Interviewer: The starting design is a 68-residue minibinder against a DUF4426 domain-containing protein from Sphingobacterium.

Target: MLFLGGGFVKAQSADSLLVVDDIQFDVKEFHVDEPKHELVINLFAISYSKNPREYKMNTFSTQVLDQKKQSHFFSTIQMGNVLVKFEDKQNYLHYLLEEDKPVDIQVVIKDWKKTDKPVMIKLVFESSTEEGEFLEVPISLKK

Starting binder: MLRVKLLEAKPYMKGDKLRQFLQFLVTDEDGDTRIINVWHPYIDGVEVGDEYALVINRDGEIKSIDKL

Here is the predicted structure of the unmutated complex.
């Protein structure tokens, strides 16, 4: 099951930053909060576009893959000061990215089993140039 | 229908269209709050701090916005 979205942009080479559609993505860290049984993934996005650009995250398509090849939906996604909860049933998270301004993104997955290991987070967002085309950004989670 | 308070309104260009980025504080029936962001064609006369009745679909599209 290796479908890449129709608007997939190839990730940059190993000796450069992960930049897709003029947005740099970087995982700062991730951990399991064992008392709460939650996986927490902290990352940031920074736009290199000269003008403010729309960031439309597809919430339900943004998922975490574990070592058993099972995909997990978010429980919450926070981007800057915007919080989307899974139960809100919002298909998209909207954010206006400004040039060179990092924005924090936190993904939390509740009820995370301590025996599971997250291996990848797939971020999914709409292309800046092709309305309705979504780009997939798979990011390895390695310690 | 959501009762919202406008926190930010920022006009910007998407191609040749003037759009407006709107950030709202949403208060639910239990008094809990959250923040949502939406885009809309430019709306003259919205003011930060004002409250609105907002109807929005699951895709984040505003169906109606009326000042309270």
């Amino acid at each position: 099951m290796l479908f890449l979205g129709g608007g997939f942009v190839k990730a940059q080479s190993a000796d450069s930053l992960l930049v897709v559609d003029d947005i740099q993505f970087d995982v700062k860290e991730f951990h399991v909060d064992e008392p709460k049984h939650e996986l927490v993934i902290n990352l940031f996005a920074i736009s290199y576009s000269k003008n403010p650009r729309e960031y439309k995250m597809n919430t339900f398509s943004t998922q975490v893959l574990d070592q058993k090849k099972q995909s997990h939906f978010f429980s919450t996604i926070q981007m800057g000061n915007v919080l989307v909860k899974f139960e809100d049933k919002q298909n998209y998270l909207h954010y206006l990215l400004e040039e060179d301004k990092p924005v924090d993104i936190q993904v939390v997955i509740k009820d995370w089993k301590k025996t599971d290991k997250p291996v990848m987070i797939k971020l999914v967002f709409e292309s800046s140039t092709e309305e309705g085309e979504f780009l997939e950004v798979p990011i390895s989670l390695k310690k | 229908m959501l009762r919202v308070k406008l926190l930010e309104a920022k006009p910007y260009m998407k191609g040749d269209k003037l759009r407006q980025f709107l950030q709202f504080l949403v208060t639910d029936e239990d008094g809990d709050t959250r923040i949502i962001n939406v885009w809309h064609p430019y709306i003259d006369g919205v003011e930060v701090g004002d409250e609105y009745a907002l109807v929005i679909n699951r895709d984040g599209e505003i169906k109606s916005i009326d000042k309270l």

How does it sit?

Designer: Its strands and a loop lie against the target's strands and loops. Binder Tyr12, Lys14, Arg19 and Trp39 gather around target Glu54, binder Phe21 rests on target Leu96, and binder Asn37 meets target His94. The binder loop carrying Arg58 and Asp59 reaches target Asn91 and Tyr92. All structures and binding effects here are computed estimates, untested by experiment.

Interviewer: With that as the working design, what does p.Lys14Tyr do?

Designer: It is predicted to destabilize the complex. Lys14, on the binder's first strand, forms a salt bridge with target Glu54. The variant has no reliable pose, but losing that charge pair is a plausible cause.

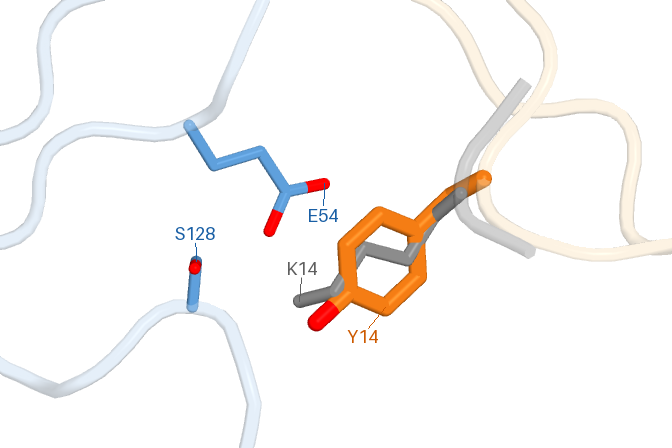
The p.Lys14Tyr site, with the old side chain gray, the new one orange, and target Glu54 and Ser128 blue. Each close-up shows one of several predicted models, with close polar atoms joined by dashes; the text follows the consensus of the predictions, so the two can differ.

Interviewer: And p.Gly60Lys, in the loop?

Designer: That variant is far less likely to bind, by the model. Glycine only grazes target Gln90 and His94. Lysine may bring charge where it is poorly accommodated, though its placement is too uncertain to tell.

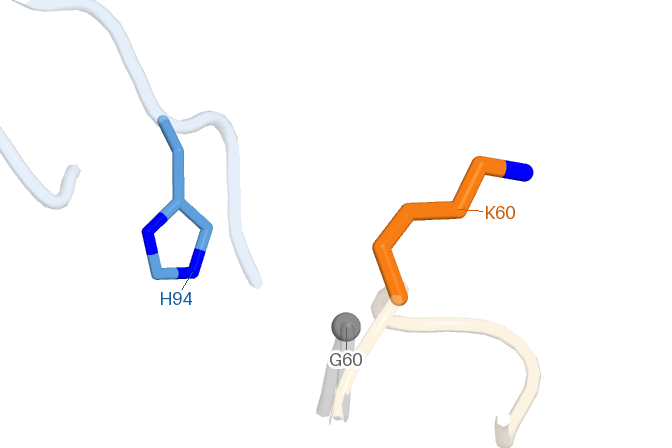
Replacement p.Gly60Lys beside target His94.

Interviewer: What about p.Gln23Asp, on the second strand?

Designer: It is predicted to be neutral, so glutamine stays. The shorter aspartate loses a hydrogen bond to target Asn81. New contacts may compensate: binder Phe21 meets target His94, and binder Arg34 pairs with target Asp88.

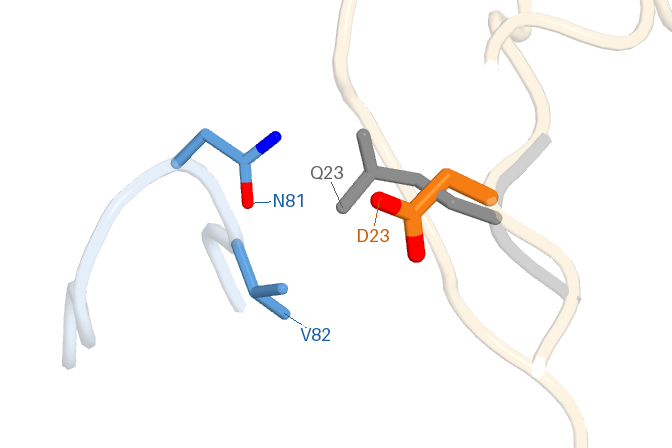
Target Asn81 and Val82 near p.Gln23Asp.

Interviewer: How does p.Asp59Gly fare?

Designer: The prediction is deleterious. Aspartate hydrogen-bonds to target Asn91 and lies against target Tyr92. Glycine has no side chain for either job and may loosen the loop; no dependable pose emerges.

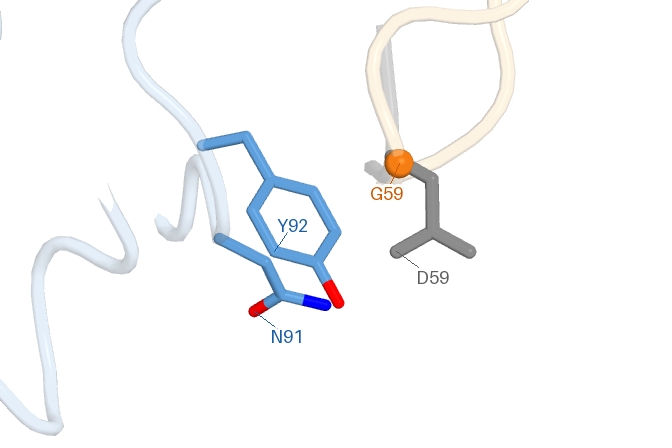
Replacement p.Asp59Gly with target Asn91 and Tyr92.

Interviewer: What happens next door with p.Arg58Glu?

Designer: Predicted stability is about the same, and arginine is retained. Its backbone hydrogen bond to the backbone of target Asn91 gives way to a glancing contact. Neither that bond nor the positive charge appears essential in this design.

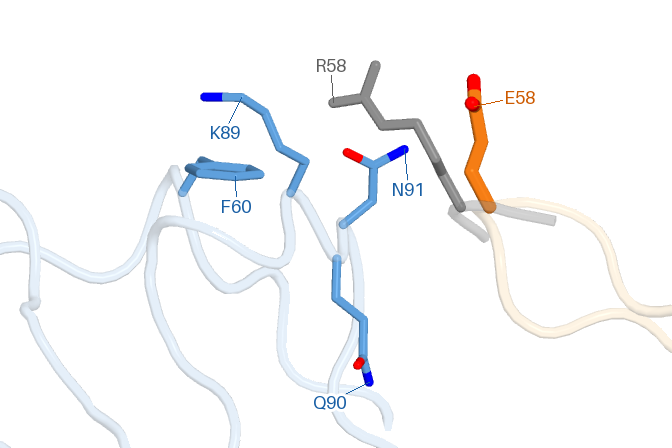
Target Phe60, Lys89, Gln90 and Asn91 around p.Arg58Glu.

Interviewer: And p.Asp59Leu?

Designer: By the model, it is less likely to bind. Leucine resembles aspartate in shape, but its side chain cannot hydrogen-bond to target Asn91. That may be the cost, although the variant's pose is unresolved.

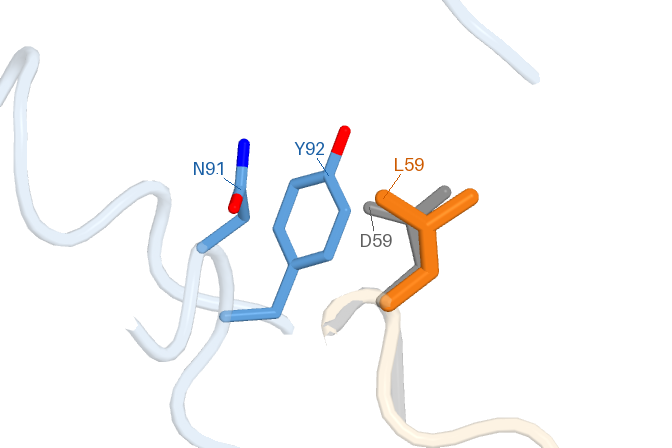
Replacement p.Asp59Leu near target Asn91 and Tyr92.

Interviewer: What comes of p.Gly60Met?

Designer: It is predicted to stabilize the complex greatly, and it enters the working design. Where glycine hardly reaches the target, methionine nestles against target Gln90, Tyr92 and His94. Binder Trp39 also gains contact with target Tyr95. A flexible, uncharged chain seems to suit this partly aromatic patch, while the lysine result suggests that length alone is insufficient.

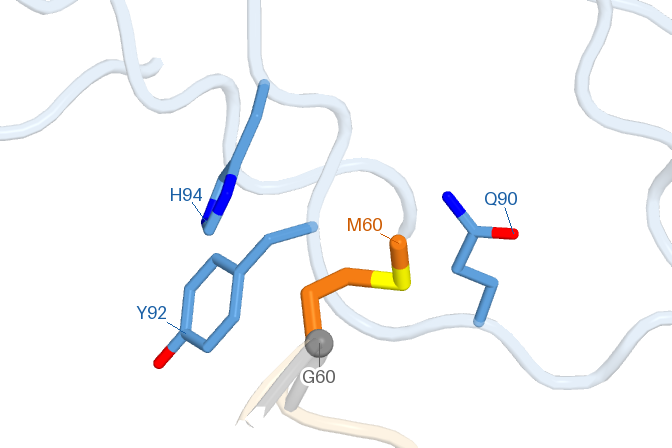
Target Gln90, Tyr92 and His94 around p.Gly60Met.

Interviewer: On that background, what does p.Phe21Leu do?

Designer: It is predicted to be beneficial and is carried forward. Both side chains touch target Leu96 from the second strand. Elsewhere, binder Arg34 gains contacts with target Asp88 and Gln90, and binder Ile35 forms a backbone hydrogen bond with target Leu83, though binder Trp39 leaves target Tyr95. The smaller residue may let the neighboring strand settle better.

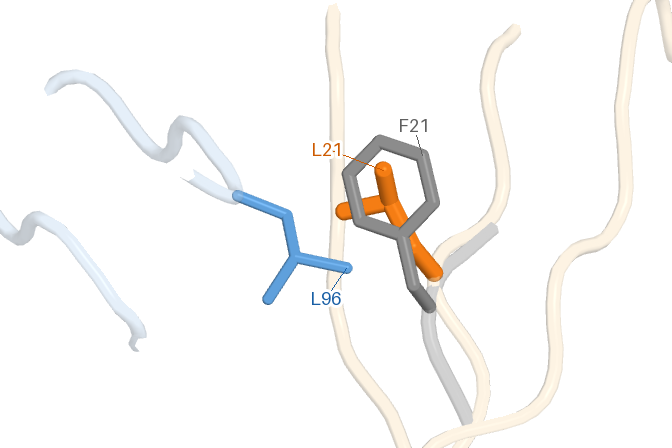
Replacement p.Phe21Leu beside target Leu96.

Interviewer: How about p.Arg34Lys, on the third strand?

Designer: It is about as likely to bind, by the model, so arginine remains. Lysine preserves the salt bridge to target Asp88 and contact with target Leu83, while losing close packing with Asp88 and the hydrogen bond to target Gln90. The shared charge and long stem apparently suffice.

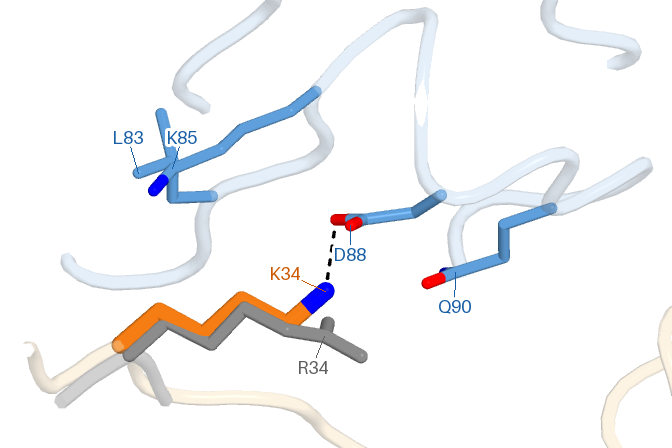
Target Leu83, Lys85, Asp88 and Gln90 around p.Arg34Lys.

Interviewer: And p.Arg58Leu?

Designer: A large destabilization is predicted. Arginine now lies along target Lys89 as well as bonding through its backbone to target Asn91. The variant cannot be placed reliably. Since glutamate is tolerated on the earlier background, this loop position may need polarity more than a particular charge.

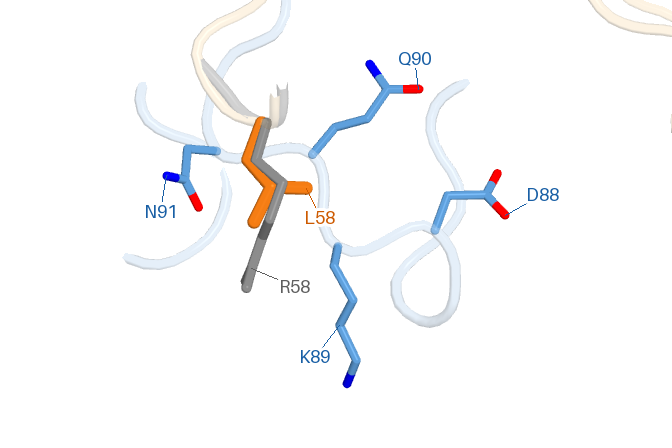
Replacement p.Arg58Leu with target Asp88, Lys89, Gln90 and Asn91.

Interviewer: What does p.Asn37Asp do on the third strand?

Designer: It is predicted to be strongly deleterious. Asparagine fits against target Val82 and His94 and hydrogen-bonds to the latter's backbone. Aspartate trades a hydrogen-bond donor for a negative charge, a possible explanation in the absence of a trustworthy pose.

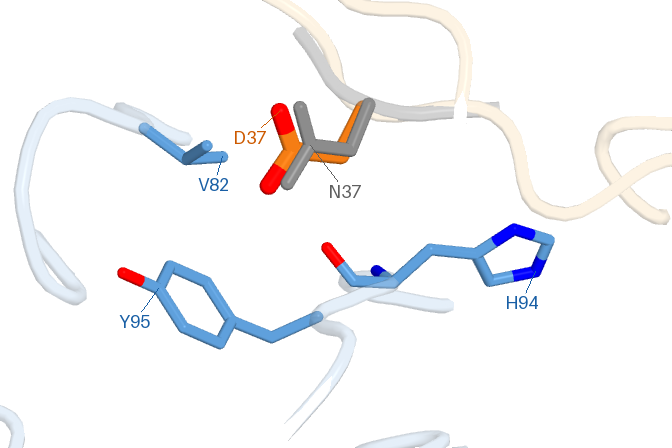
Variant p.Asn37Asp laid onto the earlier design's pose, with target Val82, His94 and Tyr95.

Interviewer: How does p.Asp59Leu behave in the current working design?

Designer: Again it is predicted to destabilize the complex. Here leucine contacts target Asn91 and Tyr92, and binder Trp39 regains target Tyr95, but the hydrogen bond to Asn91 is gone. Packing seems an inadequate substitute for it.

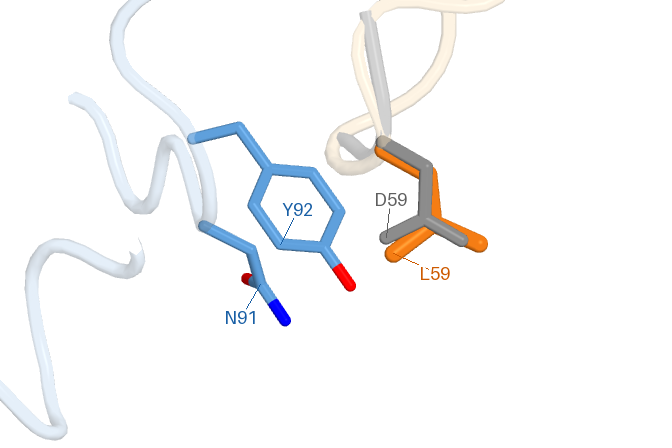
Target Asn91 and Tyr92 beside p.Asp59Leu.

Interviewer: And p.Asn37Tyr?

Designer: The model makes binding far less likely. No clear pose is available, but the ring may be too bulky for asparagine's place against target Val82 and His94. Like aspartate, it probably cannot reproduce the amide's bond to the target backbone.

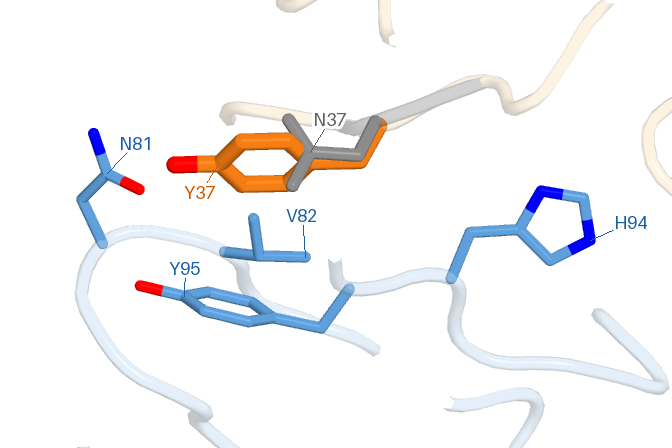
Variant p.Asn37Tyr overlaid on the earlier design's pose, with target Asn81, Val82, His94 and Tyr95.

Interviewer: What about p.Tyr12Trp, on the first strand?

Designer: It is predicted to destabilize the complex severely. Tryptophan still touches target Glu54 and Leu96 but loses tyrosine's hydrogen bond to Glu54. Binder Trp39 also shifts, leaving target Tyr55 and Lys56 for target Tyr95 and Leu96 and a hydrogen bond to target His94. Both the missing hydroxyl and that shift may contribute.

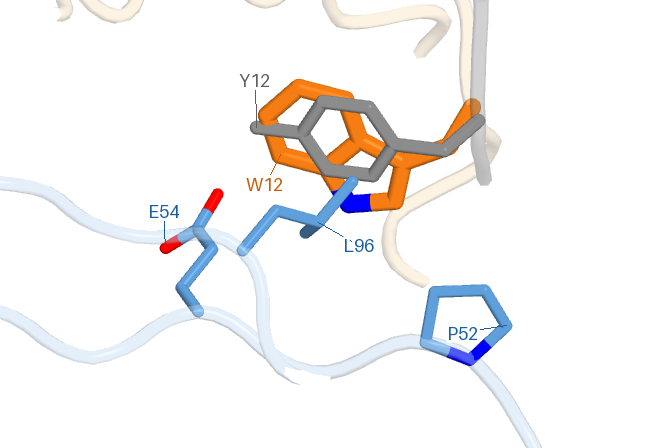
Replacement p.Tyr12Trp among target Pro52, Glu54 and Leu96.

Interviewer: What follows from p.Ile35Leu, on the third strand?

Designer: A strongly deleterious effect is predicted. Leucine keeps the contact with target Asn81 and the backbone bond to target Leu83, and adds target Val82, so the contacts do not explain it. Isoleucine's branching near the backbone generally favors strands, which might matter.

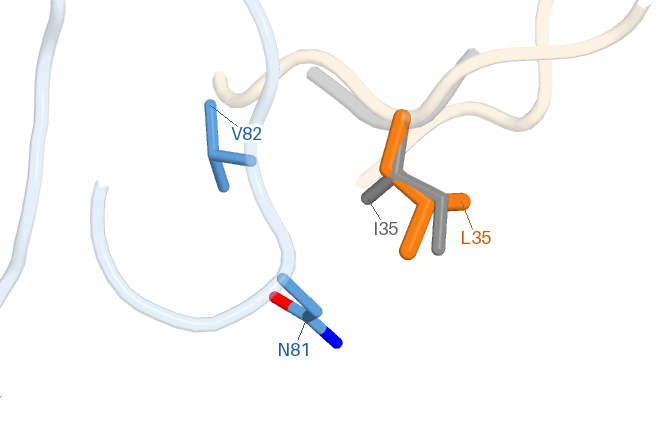
Target Asn81 and Val82 beside p.Ile35Leu.

Interviewer: And p.Leu21Glu?

Designer: This variant is more likely to bind, by the model, and becomes the working design. Glutamate maintains contact with target Leu96 and adds a hydrogen bond to its backbone, while binder Trp39 recovers target Tyr95. Its carbon stem probably supplies the packing while its carboxylate accepts the bond.

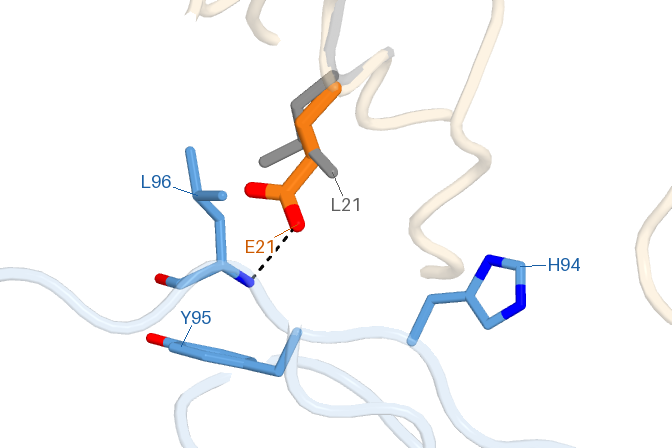
Replacement p.Leu21Glu with target His94, Tyr95 and Leu96.

Interviewer: From there, what does p.Glu21Tyr do?

Designer: It is predicted to be highly deleterious. Tyrosine lies against target Tyr95 and Leu96 without the backbone bond. Binder Arg34 also loses its packing against target Leu83 and Asp88, along with the salt bridge. As with phenylalanine, a ring here may hinder the seating of the third strand.

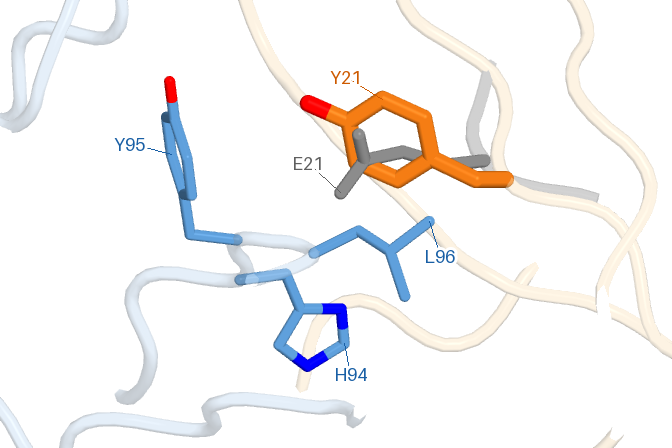
Target His94, Tyr95 and Leu96 around p.Glu21Tyr.

Interviewer: How does p.Arg34Gln fare?

Designer: Binding becomes much less likely in the model. Glutamine can form hydrogen bonds but cannot replace arginine's salt bridge to target Asp88. Its pose is uncertain, but the contrast with lysine points to positive charge as the requirement.

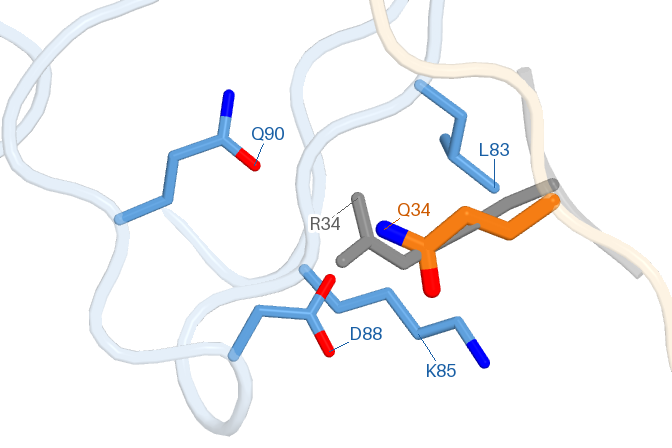
Variant p.Arg34Gln laid onto the earlier design's pose, with target Leu83, Lys85, Asp88 and Gln90.

Interviewer: And p.Val38Glu, on the same strand?

Designer: The prediction is neutral, and valine stays. It only brushes target His94, whereas glutamate hydrogen-bonds to it. Binder Asn37 meanwhile loses its bond to that histidine's backbone, so gain and loss may cancel.

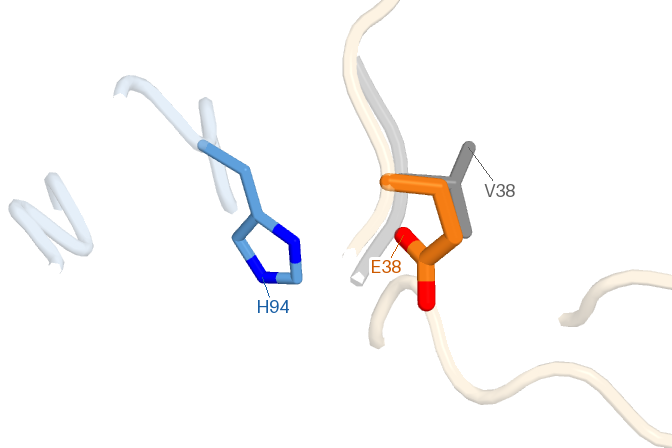
Replacement p.Val38Glu beside target His94.

Interviewer: Which design ranks best overall?

Designer: The one carrying p.Phe21Glu+p.Gly60Met, with position 21 reached by way of leucine. By the model, it is far more likely to bind than the start, and its interface is confidently predicted.

Final binder: MLRVKLLEAKPYMKGDKLRQELQFLVTDEDGDTRIINVWHPYIDGVEVGDEYALVINRDMEIKSIDKL

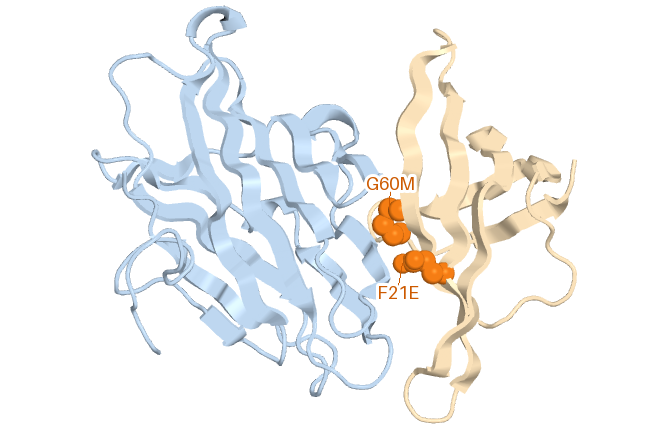
The whole final complex, target pale blue and binder pale orange, with the side chains of p.Phe21Glu+p.Gly60Met as orange spheres.

Interviewer: So what does this target want from a binder?

Designer: The predictions favor methionine at binder position 60, filling the space by target Gln90, Tyr92 and His94, and glutamate at binder position 21, reaching the backbone of target Leu96. They favor positive side chains at binder positions 14 and 34, facing target Glu54 and Asp88 respectively.

They also favor specific hydrogen bonds: binder Tyr12 to target Glu54, binder Asn37 to the backbone of target His94, and binder Asp59 to target Asn91. On the binder, isoleucine is preferred at 35 and a polar residue at 58. Binder Trp39 provides broad aromatic packing, and binder Lys10 and Arg19 form salt bridges, though no variant tests those three.

The predictions argue against lysine at binder position 60, aromatic rings at 21, tryptophan at 12, aspartate or tyrosine at 37, glycine at 59, leucine at 35, 58 or 59, and removing the charge at 14 or 34. They favor adding packing where there is room, while preserving the charge pairs and hydrogen bonds around it.